Interviewer: The target is a bacterial putative addiction module antidote protein: MPKRVRDYEEDLVEKLRDIEFAAEYLNASLEDSGEGAEERFLMALRQVAKAHGMTNVAEKSGMARQAMYRALSETGNPELSTLKSLLDAMGLKLAVEQKPRAS

The starting minibinder is: DKYGDFLLIMRASLRYREKKGDPDKEYVEVFKAIMDAFEEAVKKGPPDEALDFFDSLPDKYPNDFLEELKELFEKVLAQ

Designer: All structures and binding outcomes here are computed predictions, not experimental measurements.

Interviewer: What do the binder mutations G4Y and K75N do?

Designer: Predicted binding stays about level, so the start remains our reference, the best design so far. Tyr4, in helix 1, rests against target Asp32 and Arg40, while Asn75, in helix 4, gives up lysine's contact with target Tyr8 and salt bridge to Asp11. Gain and loss may cancel.

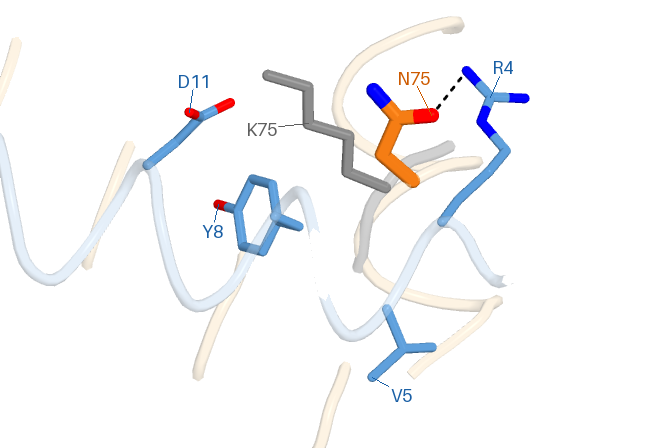
K75N near target Arg4, Tyr8 and Asp11, with the old side chain gray, the new one orange and target residues blue. Here and below, any dashes link polar atoms that lie close in one sampled model; only those that persist from model to model count as bonds in the text.

Interviewer: And L8F?

Designer: It is predicted to diminish binding. Leucine nestles among target Tyr25, Ala28, Ser29 and Arg40. The phenylalanine variant cannot be placed reliably, leaving the cause unclear.

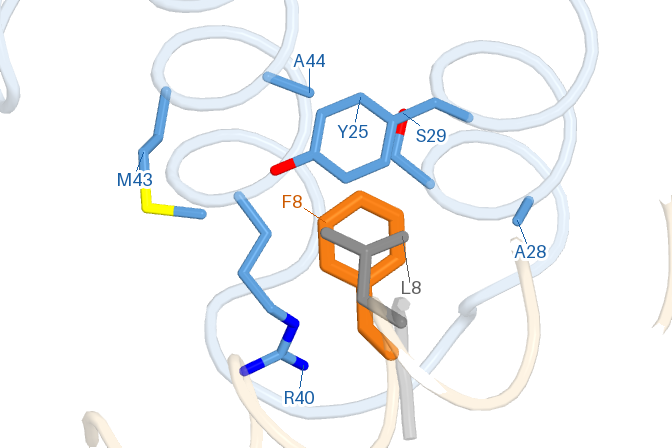
L8F beside target Tyr25, Ala28, Ser29 and Arg40.

Interviewer: What about R15V with K75I?

Designer: The modelled interaction gets weaker. Binder Arg15 forms salt bridges with target Glu24 and Glu31, as Lys75 does with target Asp11. The new arrangement is uncertain, but neither hydrophobic replacement can pair with those charges.

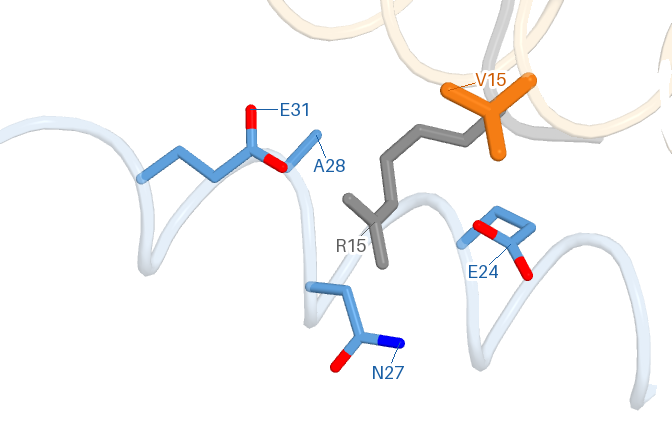
R15V near target Glu24, Asn27, Ala28 and Glu31.

Interviewer: How do G4W, A12H and S13D fare?

Designer: They come out far behind in the prediction, with no dependable pose. Binder Ala12 lies against target Phe21 and Tyr25, while Gly4 and Ser13 graze target Arg40 and Phe21, respectively. Added bulk, or a charge beside an aromatic ring, could be responsible.

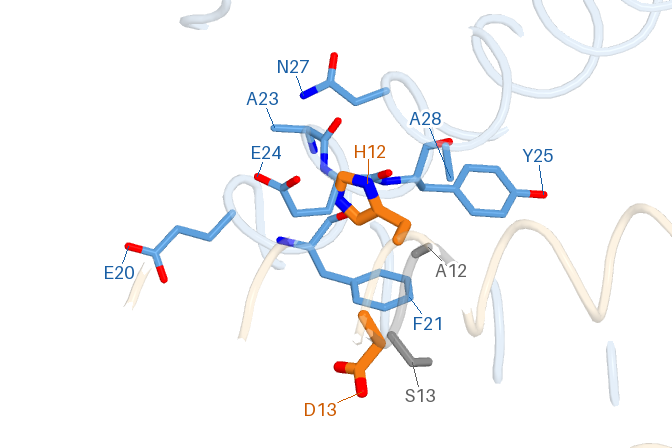
A12H and S13D overlaid on the earlier pose, near target Phe21, Glu24 and Tyr25.

Interviewer: What does L8V do?

Designer: It makes little difference to predicted binding, and the reference stands. Valine still reaches target Tyr25, Ala28, Ser29 and Arg40, so a smaller hydrophobic side chain seems able to do leucine's job.

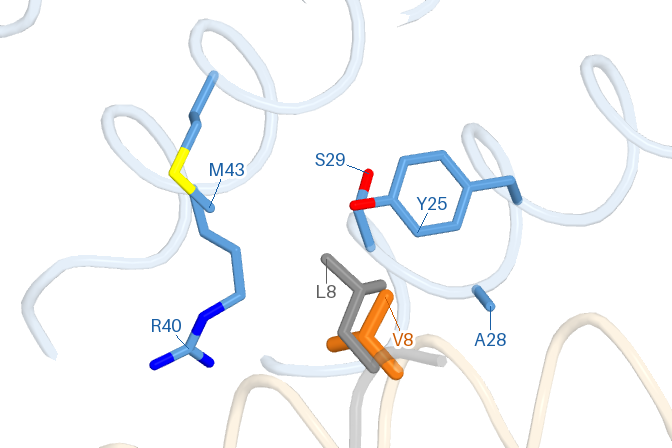
L8V beside target Tyr25, Ala28, Ser29 and Arg40.

Interviewer: And G4K, L8Y and I9V together?

Designer: They are predicted to boost binding, and this variant becomes the reference. Binder Tyr8 keeps leucine's partners and adds hydrogen bonds to target Asp32 and Arg40, plausibly through the hydroxyl that phenylalanine lacks. Lys4 leans on target Arg40 despite their like charges, and position 9 shifts from target Tyr8 to Tyr25. Binder Asp5 also gains a hydrogen bond to target Gln47. No single mutation can take the credit.

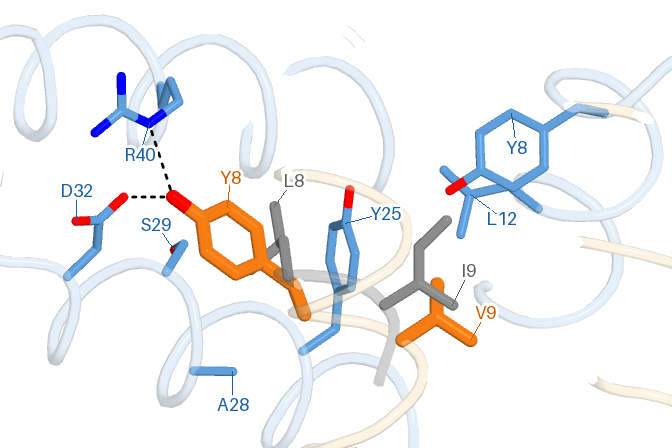
L8Y and I9V among target Tyr8, Tyr25, Asp32 and Arg40.

Interviewer: What happens with F6W, K20E and L72V?

Designer: The modelled interaction gets much weaker, and the placement is unreliable. In the reference, Phe6's backbone hydrogen-bonds to target Tyr8, Leu72 touches target Tyr8 and Asp11, and Lys20 pairs with target Glu20. Reversing that lysine's charge may cause repulsion, though the other mutations could contribute.

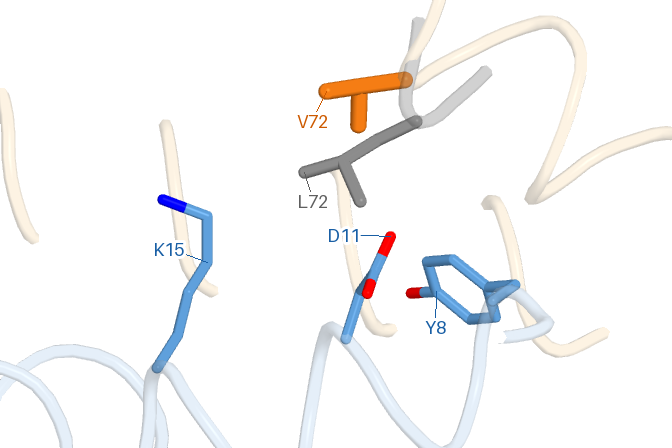
L72V overlaid on the earlier pose, near target Tyr8, Asp11 and Lys15.

Interviewer: How about Y8F with L72D?

Designer: The pair is computed to be strongly unfavorable. Without the hydroxyl, binder Phe8 loses the hydrogen bonds to target Asp32 and Arg40, and it also leaves Tyr25. Binder Asp72 only brushes target Tyr8, and its charge probably sits poorly near target Asp11.

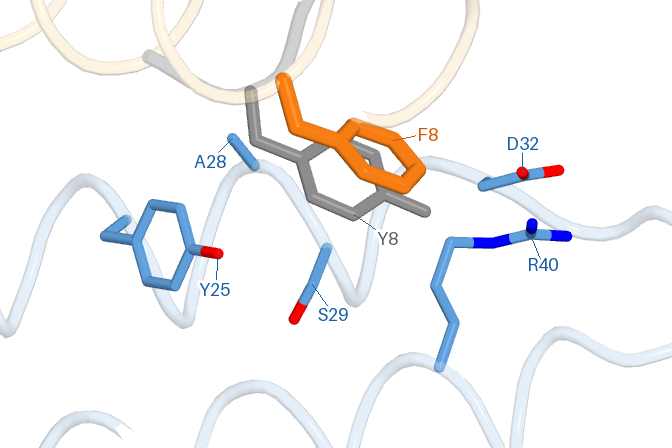
Y8F beside target Tyr25, Asp32 and Arg40.

Interviewer: And F6R, A12H and K75G?

Designer: That variant falls far behind in the prediction and has no trustworthy pose. Glycine cannot reproduce Lys75's salt bridge to target Asp11 or its hydrogen bond to the target Arg6 backbone. His12 may crowd target Phe21, Glu24 and Tyr25, and F6R introduces charge near target Tyr8. Their effects cannot be separated.

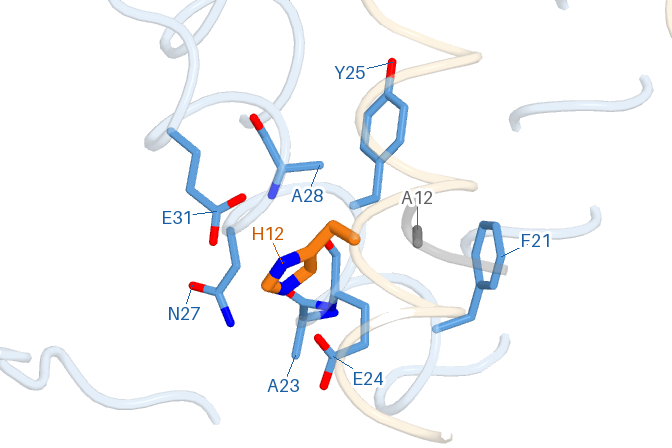
A12H overlaid on the earlier pose, near target Phe21, Glu24 and Tyr25.

Interviewer: What comes of Y8L with E74R?

Designer: Binding is predicted to diminish. Leucine still touches target Tyr25, Ala28 and Ser29 but lets go of Asp32 and Arg40. Binder position 74 has no consistent target contact either way, making the lost tyrosine the likelier cause.

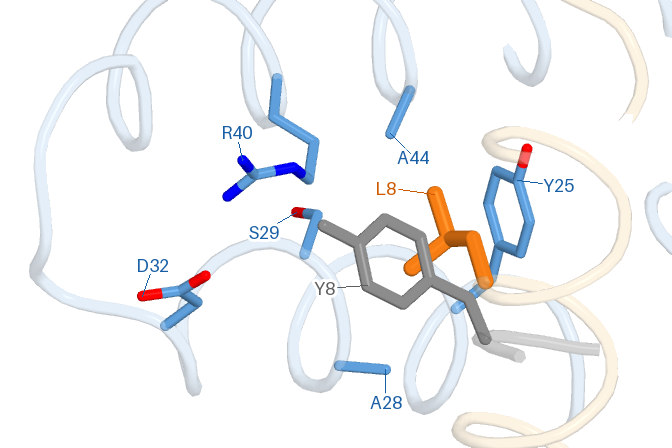
Y8L near target Tyr25, Ala28, Asp32 and Arg40.

Interviewer: And Y8I alone?

Designer: It is computed to be unfavorable. Isoleucine likewise keeps target Tyr25, Ala28 and Ser29 but cannot hydrogen-bond to Asp32 and Arg40. This isolates tyrosine's advantage, and suggests the site rewards packing combined with a polar tip.

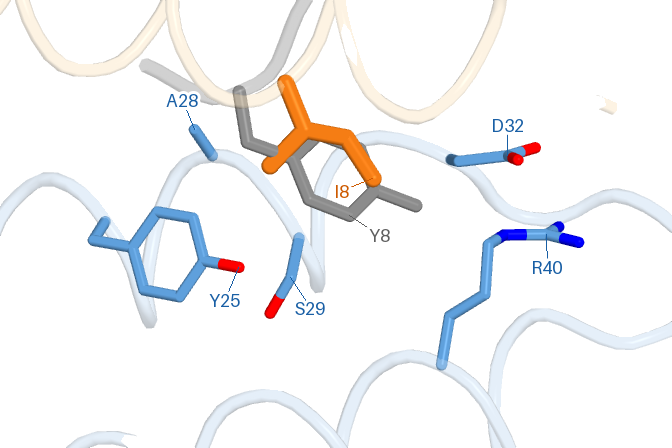
Y8I near target Tyr25, Ser29, Asp32 and Arg40.

Interviewer: What do F6M and K75R give?

Designer: A much weaker modelled interaction. Binder Arg75 preserves the salt bridge to target Asp11 but loses target Tyr8 and the Arg6 backbone. Binder Met6 drops the backbone hydrogen bond to target Tyr8. Keeping the charge is apparently not enough in this pair.

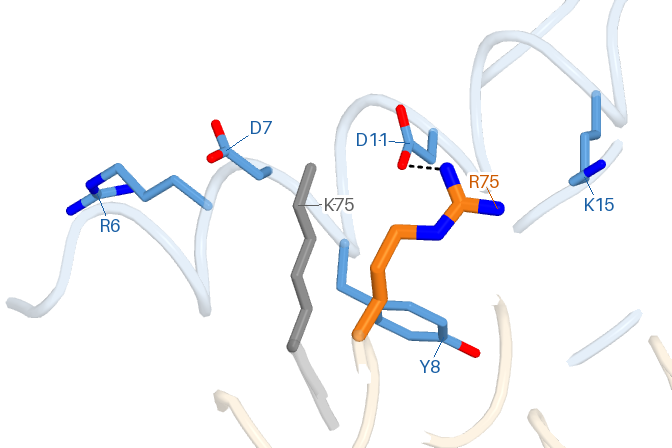
K75R near target Arg6, Tyr8 and Asp11.

Interviewer: How does K4R fare?

Designer: It comes out ahead in the prediction and is carried forward. Arginine still lies against the like-charged target Arg40, but adds a salt bridge to target Asp32. Its longer, broader tip probably reaches an acid that lysine misses.

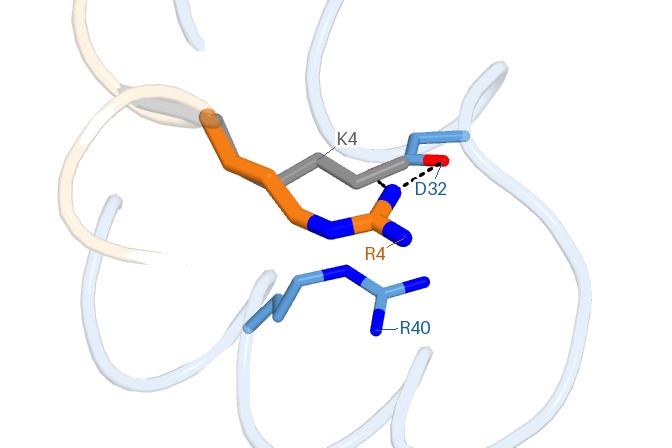
K4R beside target Asp32 and Arg40.

Interviewer: What about L72M with V76D?

Designer: They are predicted to diminish binding sharply. Binder Leu72 and Val76 both rest on target Tyr8 in the reference. The variant's placement is uncertain, but aspartate plausibly suits that ring less than valine does.

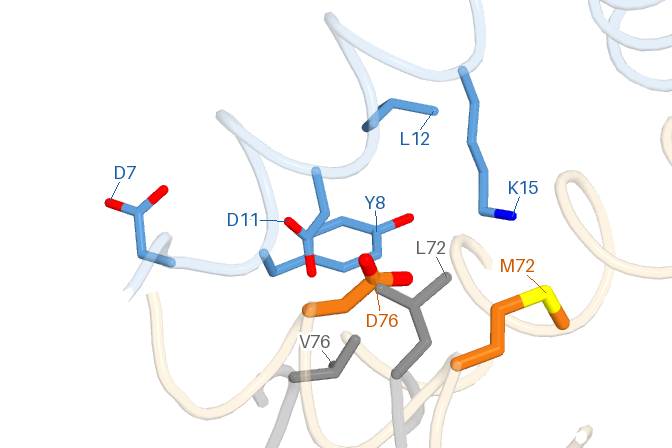
L72M and V76D overlaid on the earlier pose, near target Tyr8, Asp11 and Lys15.

Interviewer: And Y27L with V76D?

Designer: This too is computed to be very unfavorable, without a reliable pose. Binder Tyr27, in helix 2, has no lasting target contact, so any cost it adds to losing Val76 may be indirect, perhaps through the binder's fold.

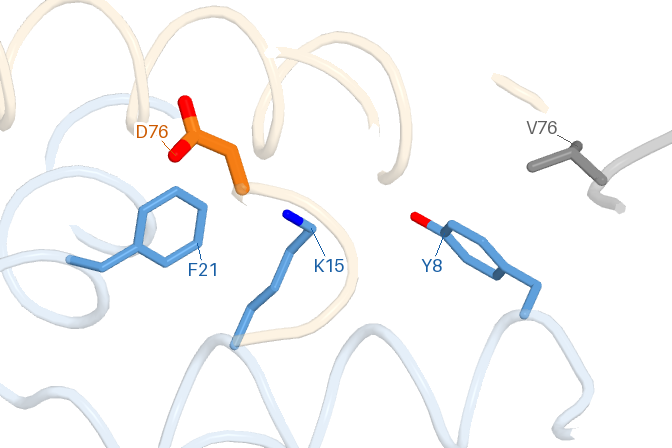
V76D overlaid on the earlier pose, near target Tyr8, Lys15 and Phe21.

Interviewer: What happens with D5M and M35I?

Designer: The modelled interaction gets stronger, and both mutations join the reference. Binder position 5 trades its contact with target Tyr8 and hydrogen bond to Gln47 for packing against target Arg40, Met43 and Ala44, a patch that should suit a flexible hydrophobic chain. Position 35, in helix 2, makes no regular target contact, so Met5 is the likelier contributor, though it is not tested alone.

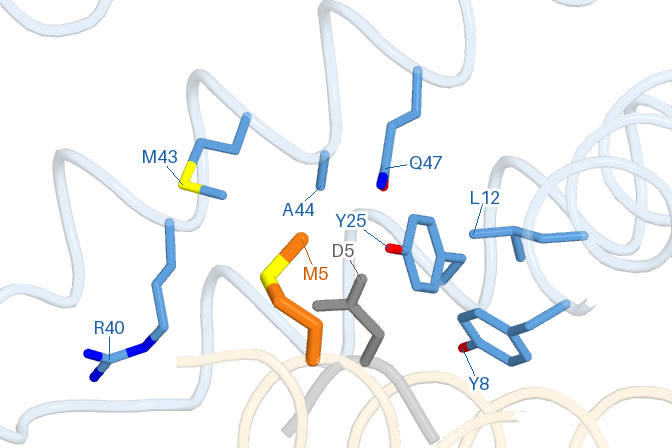
D5M near target Arg40, Met43, Ala44 and Gln47.

Interviewer: And V76D by itself?

Designer: It comes out behind in the prediction. Aspartate still touches target Tyr8, but neighboring binder Lys75 loses its hydrogen bond to the target Arg6 backbone. A charge here may unsettle how helix 4 sits.

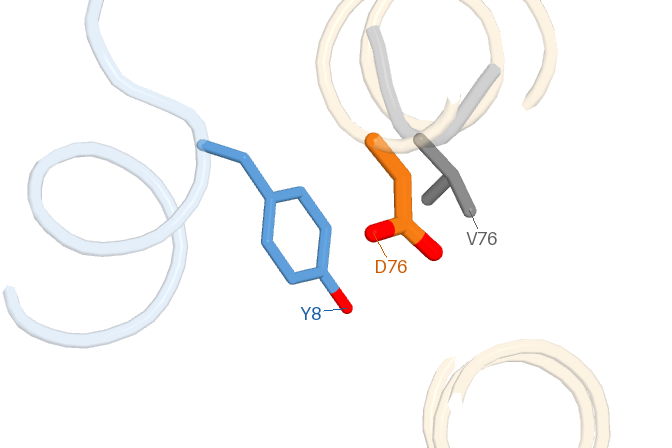
V76D beside target Tyr8.

Interviewer: Which design is best overall?

Designer: The one carrying G4R, D5M, L8Y, I9V and M35I, which has a confidently modelled interface and comes out far ahead of the start in the prediction: DKYRMFLYVMRASLRYREKKGDPDKEYVEVFKAIIDAFEEAVKKGPPDEALDFFDSLPDKYPNDFLEELKELFEKVLAQ

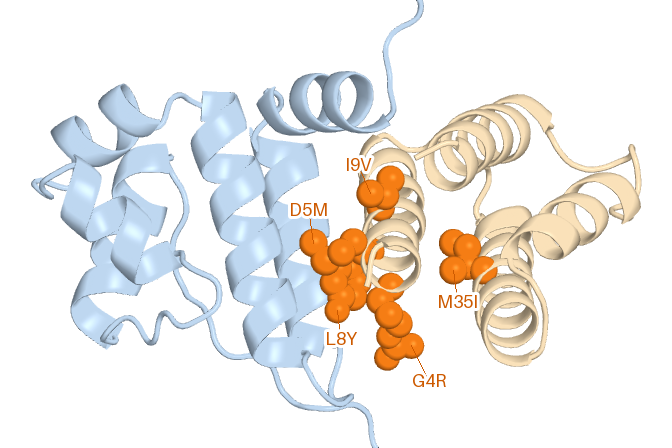
The final complex, with the target pale blue, the binder pale orange and side chains that differ from the start as orange spheres.

Interviewer: What does this target want from a binder?

Designer: On helix 1, the predictions favor Arg4 and Tyr8 engaging target Asp32 and Arg40, hydrophobic Met5 against target Met43 and Ala44, and compact Val9 and Ala12 against target Tyr25. Further along, positive Arg15, Lys19 and Lys20 meet target Glu31, Glu24 and Glu20, while Tyr16 hydrogen-bonds to target Asp18. On helix 4, they favor Lys75 flanked by hydrophobic Leu72 and Val76, covering target Tyr8 and Asp11.

They disfavor a purely hydrophobic replacement for binder Tyr8, and aspartate at 76. Histidine at 12, an acid at 72 and losing the positive charge at 15 or 20 also look worth avoiding, though that evidence comes only from combined mutations.